The target is a rhodanese-like domain-containing protein from Paenibacillus.

Target sequence: MFIWMIILAAIFLSQLRNQWPVKGLQYISAIELRKMKNSTTLKIIDVRDASDFYEDHCTDAINIYVGRLPFVWSNHIRDGDTIVLLGTDHRSINKSARILNKKAGIKSIYAAFYQNINDPKINKRIICS

Starting minibinder sequence: EDYSDYEIIGEKNGIQIIFYESDFSDYYIIFDENGKKYIDPNPDNPPTKDDPVYKLFVKAGLIDD

This is the structural model for those sequences.
Amino acid sequence: MFIWMIILAAIFLSQLRNQWPVKGLQYISAIELRKMKNSTTLKIIDVRDASDFYEDHCTDAINIYVGRLPFVWSNHIRDGDTIVLLGTDHRSINKSARILNKKAGIKSIYAAFYQNINDPKINKRIICS
Amino acid sequence: EDYSDYEIIGEKNGIQIIFYESDFSDYYIIFDENGKKYIDPNPDNPPTKDDPVYKLFVKAGLIDD
Repeated sequence: MFIWMIILAAIFLSQLRNQWPVKGLQYISAIELRKMKNSTTLKIIDVRDASDFYEDHCTDAINIYVGRLPFVWSNHIRDGDTIVLLGTDHRSINKSARILNKKAGIKSIYAAFYQNINDPKINKRIICS
Repeated sequence: EDYSDYEIIGEKNGIQIIFYESDFSDYYIIFDENGKKYIDPNPDNPPTKDDPVYKLFVKAGLIDD
């Protein structure tokens, strides 16, 4: 009987972890990202799966699916890099940022949505061109 | 909100490694060359050399030995 309360609490805490803000991660608008691209060298990492990336992506983005990120990040990210994570939702972006937060040498991590849910092409149009 | 998805992230030498994510948990599912199933519940870091699944990740090409 009471073990169900413990199980429910564990499920609730797991849900909170997925929603919890990542320390050091700043979500920025598509317009802010565009301005940063004009004034700063950025490493733009698209964390969507490869089929979504193949279908449509920014030409200057590198695709690293979130499930591969723990294994391959060091091939793409150098000390002092400023990272922008592109994704479609908070879940994959926050997860990617948590993975990278544990890695030494990364200066700054920002996040932007690749697609706006209300108009999927608006963010792409601003960020990618 | 009942989100779940999986993707194959490594498939080499008869080994298959799948990343599973859901609203409740993320983990890796590993099938060895004989079809035996393993679970790695720590999706944020590669397995250490002491982990039984480490050699499977090496065989799948995800970890350099």

All structures and binding changes described here were predicted by computation, not observed in experiments.

The first step introduced D23S and P43T into the binder's loops. Association with the target was predicted to be favored over the starting design. D23 had formed a backbone hydrogen bond to target N18 and a salt bridge with target R91, whereas the serine only grazed the target's Q15 and R91. P43 had merely brushed target P70, but the threonine hydrogen-bonded to target K95, and binder Y3 gained a hydrogen bond to R91. These new bonds may have outweighed the losses, although neither mutation was tested alone. Both were kept in the working design.

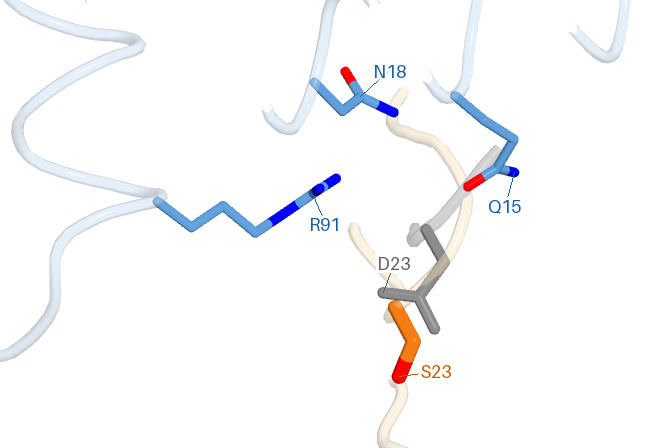
D23S near target Q15, N18 and R91, with the old side chain in gray, the new one in orange and target residues in blue. These views use one predicted model apiece and draw its polar contacts as dashes; the text counts only contacts that most of the models share.

The second step combined F19Y, Y28L and D44N. Relative to the working design, the model suggested that they strongly disfavored complex formation, and it found no reliable pose. In the binder's sheet, F19 had rested against target Y65, G67 and K95, while Y28 had hydrogen-bonded to the G67 backbone and leaned on target F71. In a loop, D44 had paired with target R17 and K95. Leucine lacks the hydroxyl and asparagine the charge for those polar interactions, but the cause remained uncertain.

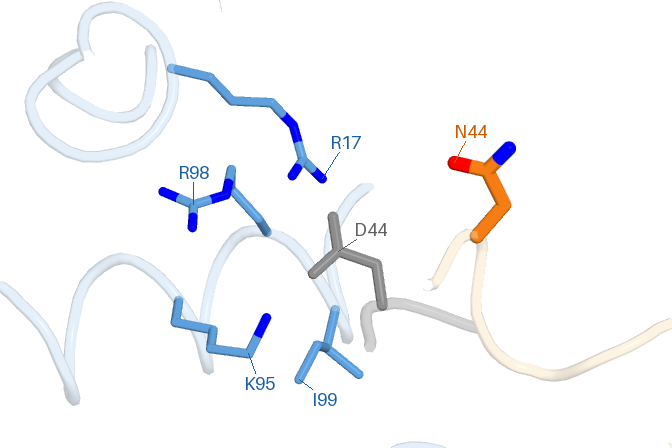
D44N overlaid on the earlier design's pose, with target R17, K95, R98 and I99.

Modeling suggested that, upon E7F, I9Y and Y28V, the binder lost much of its affinity. Again, it could not be placed with confidence. On its first strand, E7 had lain against target D49 and Y65, and I9 against target Y65, G67 and R68. Aromatic rings may have crowded this patch, while valine could not supply Y28's hydrogen bond.

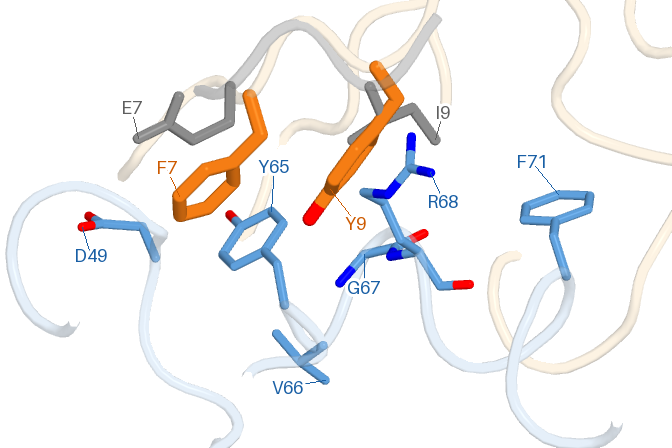
I9Y and E7F overlaid on the earlier design's pose, with target D49, Y65, V66, G67, R68 and F71.

For the binder carrying Y3M, P46L and F57L, predicted association was heavily disfavored relative to the working design. No dependable pose emerged. Y3 had hydrogen-bonded to target R91, the loop residue P46 had sat against target P70 and F71, and the helical F57 had also met F71. All the replacements were hydrophobic, so hydrogen bonding or ring shape may have mattered more than nonpolar character alone.

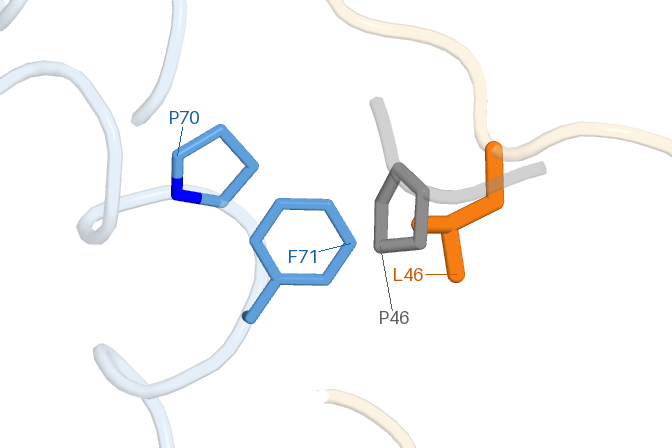
P46L overlaid on the earlier design's pose, with target P70 and F71.

The fifth step made F24Y, S25G and N45D, which appeared in the model to favor complex formation. Binder positions 24 and 25, where a loop enters the third strand, touched the target only lightly before and after, shifting toward target I11. N45 had hydrogen-bonded to target K103, and the aspartate instead formed a salt bridge with target K102. Binder F19 also reached target V66, while binder E21 gained a hydrogen bond to target Y65 and a salt bridge with target R91. Added negative charge plausibly suited this basic surface, though no mutation could be credited individually. All three joined the working design.

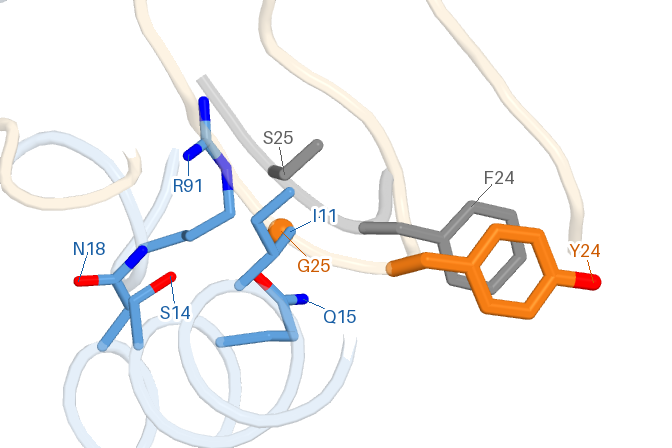
F24Y and S25G, with target I11, S14, Q15, N18 and R91.

With F19L and L62Q, the binder was predicted to lose affinity sharply. F19 had spanned target Y65, V66, G67 and K95, but leucine reached only Y65. Near the binder's C-terminus, glutamine exchanged L62's contact with target F71 for a hydrogen bond to target R68. Binder D44 also lost its salt bridge with K95. The new hydrogen bond apparently did not make up for these losses.

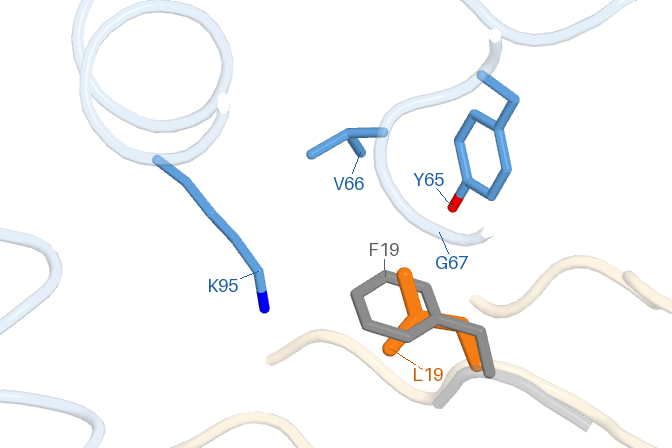
F19L, with target Y65, V66, G67 and K95.

The seventh step brought Y24E, G25S and P46E, and computed association was far less favorable than for the working design. Binder E24 gained a backbone hydrogen bond to target S14, and position 25 remained peripheral. Glutamate at 46 kept proline's contact with target F71 but lost target P70. Binder E21 and D26 also lost their hydrogen bonds to target Y65 and N18, respectively. A flexible, charged side chain was probably a poor match for the nonpolar rings that P46 had faced.

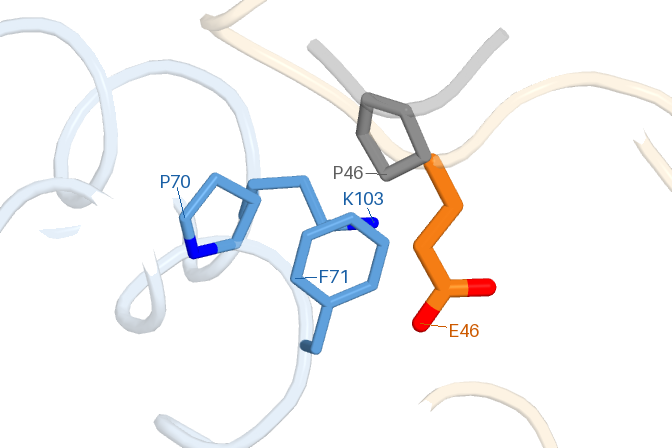
P46E, with target P70, F71 and K103.

Next, I9V and P47A seemed to strongly disfavor the modeled complex. Valine preserved I9's contacts with target Y65, G67 and R68 and added a backbone hydrogen bond to R68. Alanine, however, lost P47's hold on target F71. Binder F19 also slipped from target V66, and binder E21 from Y65 and target R91. Removing the proline may have both reduced contact and loosened the loop.

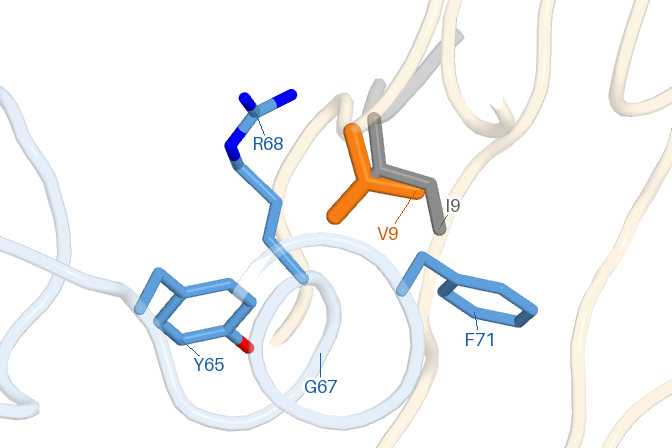
I9V, with target Y65, G67, R68 and F71.

Upon E7D and G25R, modeling indicated a large loss of affinity. Like E7, the aspartate sat near the similarly charged target D49, though it added a hydrogen bond to target Y65. G25 had lightly touched target I11, S14 and Q15, whereas arginine found no lasting contact. The whole pose shifted, perhaps because a bulky, positive side chain fitted poorly against this basic target.

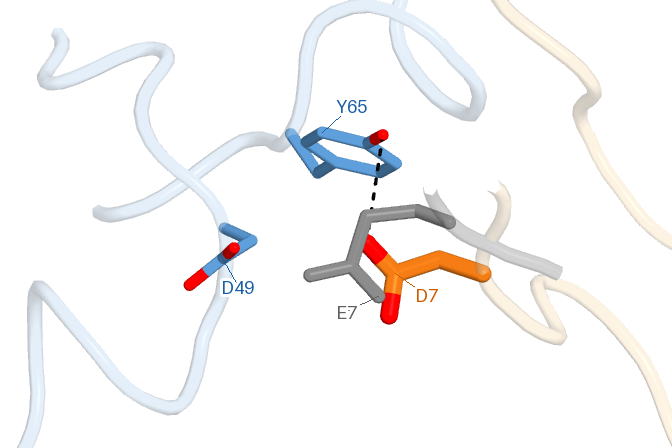
E7D, with target D49 and Y65.

For the binder carrying F19V and D44N, association was predicted to be much less favorable. Of F19's target partners, valine retained only G67. Asparagine stayed against target I99 but gave up D44's salt bridges with target R17, K95 and R98. Binder Y28 also lost its hydrogen bond to G67, although binder E21 picked up K95. Losing either the ring or the charge could have explained the drop.

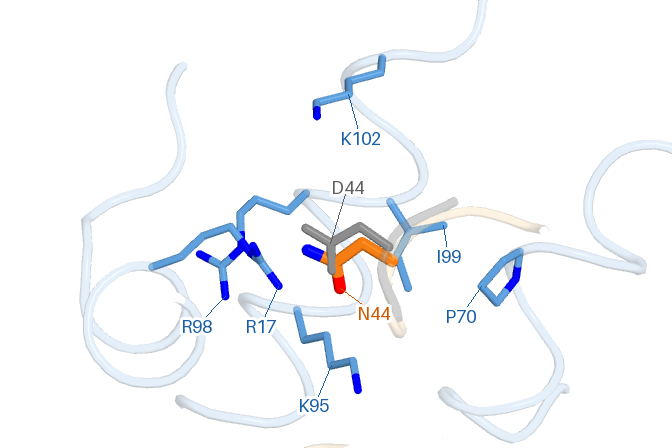
D44N, with target R17, P70, K95, R98, I99 and K102.

In the eleventh step, I9Y, Y24P and D44T were computed to weigh heavily against complex formation. Tyrosine at 9 only skimmed target R68, abandoning target Y65 and G67, and proline at 24 lost the light contacts Y24 had made. Threonine at 44, like asparagine before it, kept target I99 but formed no salt bridges. This again suggested a need for negative charge there, although the other mutations may have contributed.

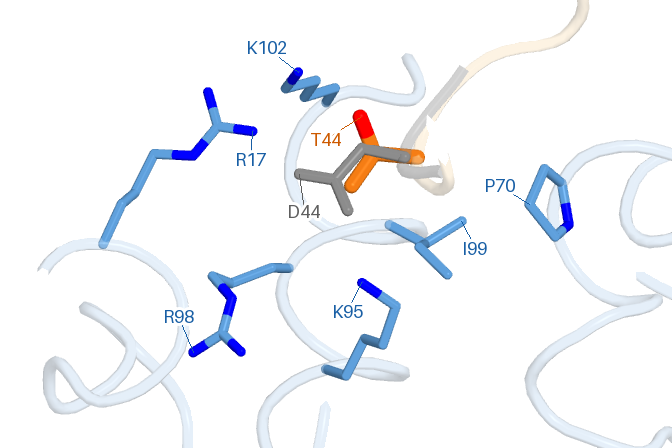
D44T, with target R17, P70, K95, R98, I99 and K102.

Modeling suggested that E7M and Y28W cost the binder affinity. Methionine removed the like-charge pairing with target D49 and stayed against target Y65. Tryptophan kept Y28's contact with target F71 but not its hydrogen bond to the target's G67 backbone, and binder E21 lost its polar contacts. Any relief of repulsion was apparently too small to compensate.

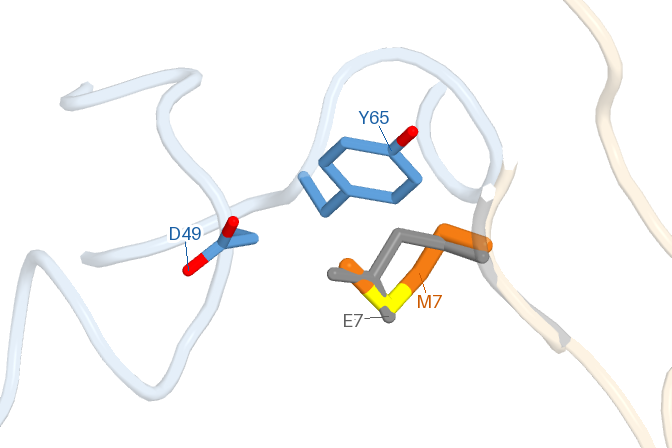
E7M, with target D49 and Y65.

With I9V, E21A and S22E, predicted association was about on par with the working design. Valine again covered the same target residues as I9. On the second strand, alanine gave up E21's bonds to target Y65 and R91, while position 22 went from brushing target Q15 to forming a backbone hydrogen bond with R91. Binder Y24 settled against target I11, and binder D26 against target K95. Gains may have balanced losses, showing that I9V and E21A could be tolerated in this combination. The mutations were not kept.

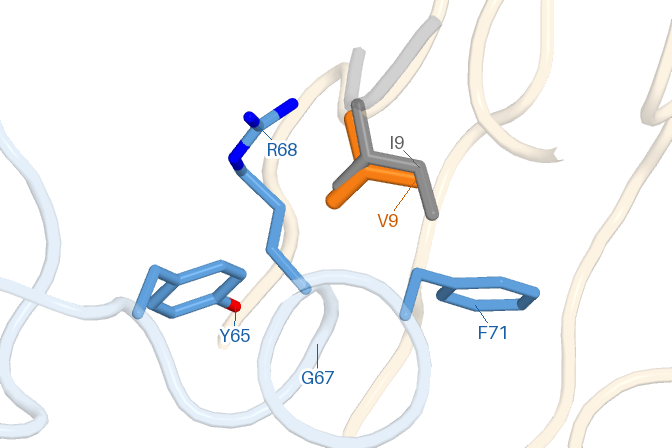
I9V, with target Y65, G67, R68 and F71.

The combination of E21P, Y27W and L62Q seemed, in the model, to greatly disfavor complex formation. Proline lost E21's bonds to target Y65 and R91, tryptophan lost Y27's contact with target I11, and glutamine remained beside target F71, as L62 had been. Since alanine at 21 had been tolerated, the lost E21 bonds were unlikely to be the whole explanation. Proline, which lacks a backbone NH, may also have disturbed the strand.

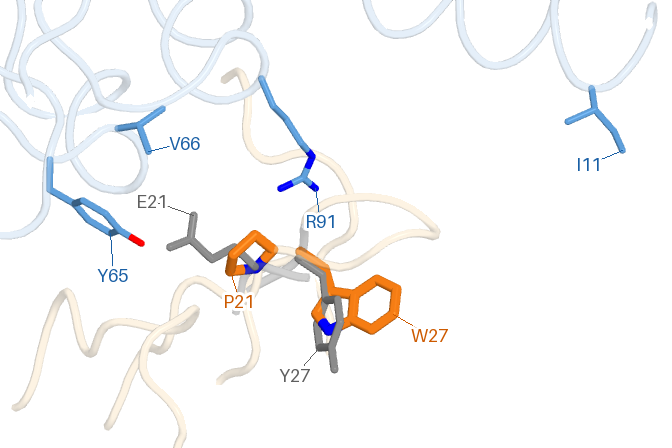
E21P and Y27W, with target I11, Y65, V66 and R91.

Upon F19D and T43Q, the binder's predicted affinity fell steeply. Aspartate hydrogen-bonded to target Y65 and stayed against target G67, but lost F19's contacts with target V66 and K95. Glutamine lost T43's hydrogen bond to K95 and only grazed target K102. Although binder E21 gained a salt bridge with K95, negative charge at 19 seemed a poor substitute for a broad nonpolar ring.

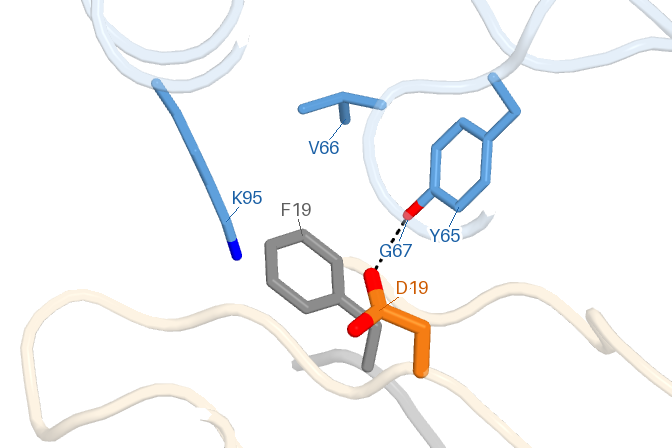
F19D, with target Y65, V66, G67 and K95.

For the binder carrying I9V, F57Y and L62F, computed association was strongly disfavored relative to the working design. Valine lost I9's contact with target G67 but gained a backbone hydrogen bond to target R68. Binder positions 57 and 62 both still met target F71. The contacts did not explain so large a drop, though the bigger side chains may have crowded each other.

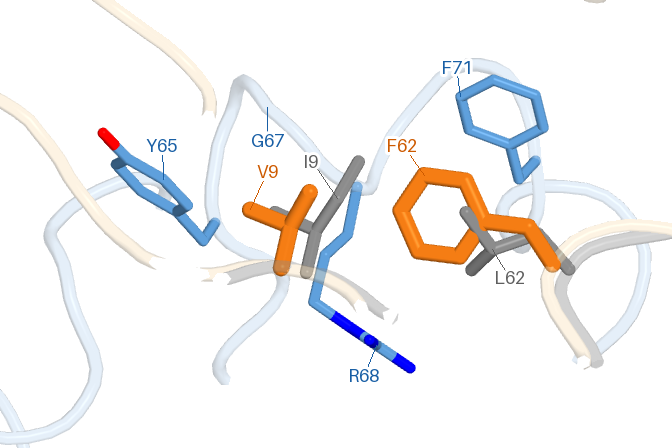
I9V and L62F, with target Y65, G67, R68 and F71.

The best design overall was therefore the one from the fifth step, carrying D23S, F24Y, S25G, P43T and N45D. It had a confidently modeled interface and was predicted to bind far better than the starting design.

Final sequence: EDYSDYEIIGEKNGIQIIFYESSYGDYYIIFDENGKKYIDPNTDDPPTKDDPVYKLFVKAGLIDD

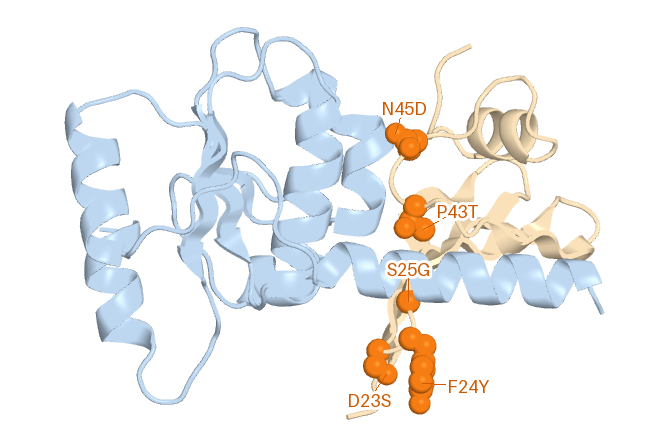
The whole final complex, with the target in pale blue, the binder in pale orange and side chains that differ from the start as orange spheres.

Because mutations always came in groups, the preferences of single positions remain inferences. Against the target's Y65 to F71 stretch, the predictions favor a closely fitted nonpolar surface on the binder: isoleucine or possibly valine at 9, phenylalanine at 19, and tyrosine at 28 for its hydrogen bond to target G67. Binder P46, P47, F57, L62 and I63 complete that surface around target F71.

Toward the target's basic R17, R91, K95, R98 and K102, the predictions favor acidic and hydrogen-bonding binder residues, notably D26, T43, D44 and D45, with E21 more negotiable. They argue against neutralizing D44, replacing F19 or Y28, removing the prolines at 46 and 47, enlarging positions 9 or 25, and adding polarity or bulk around target F71.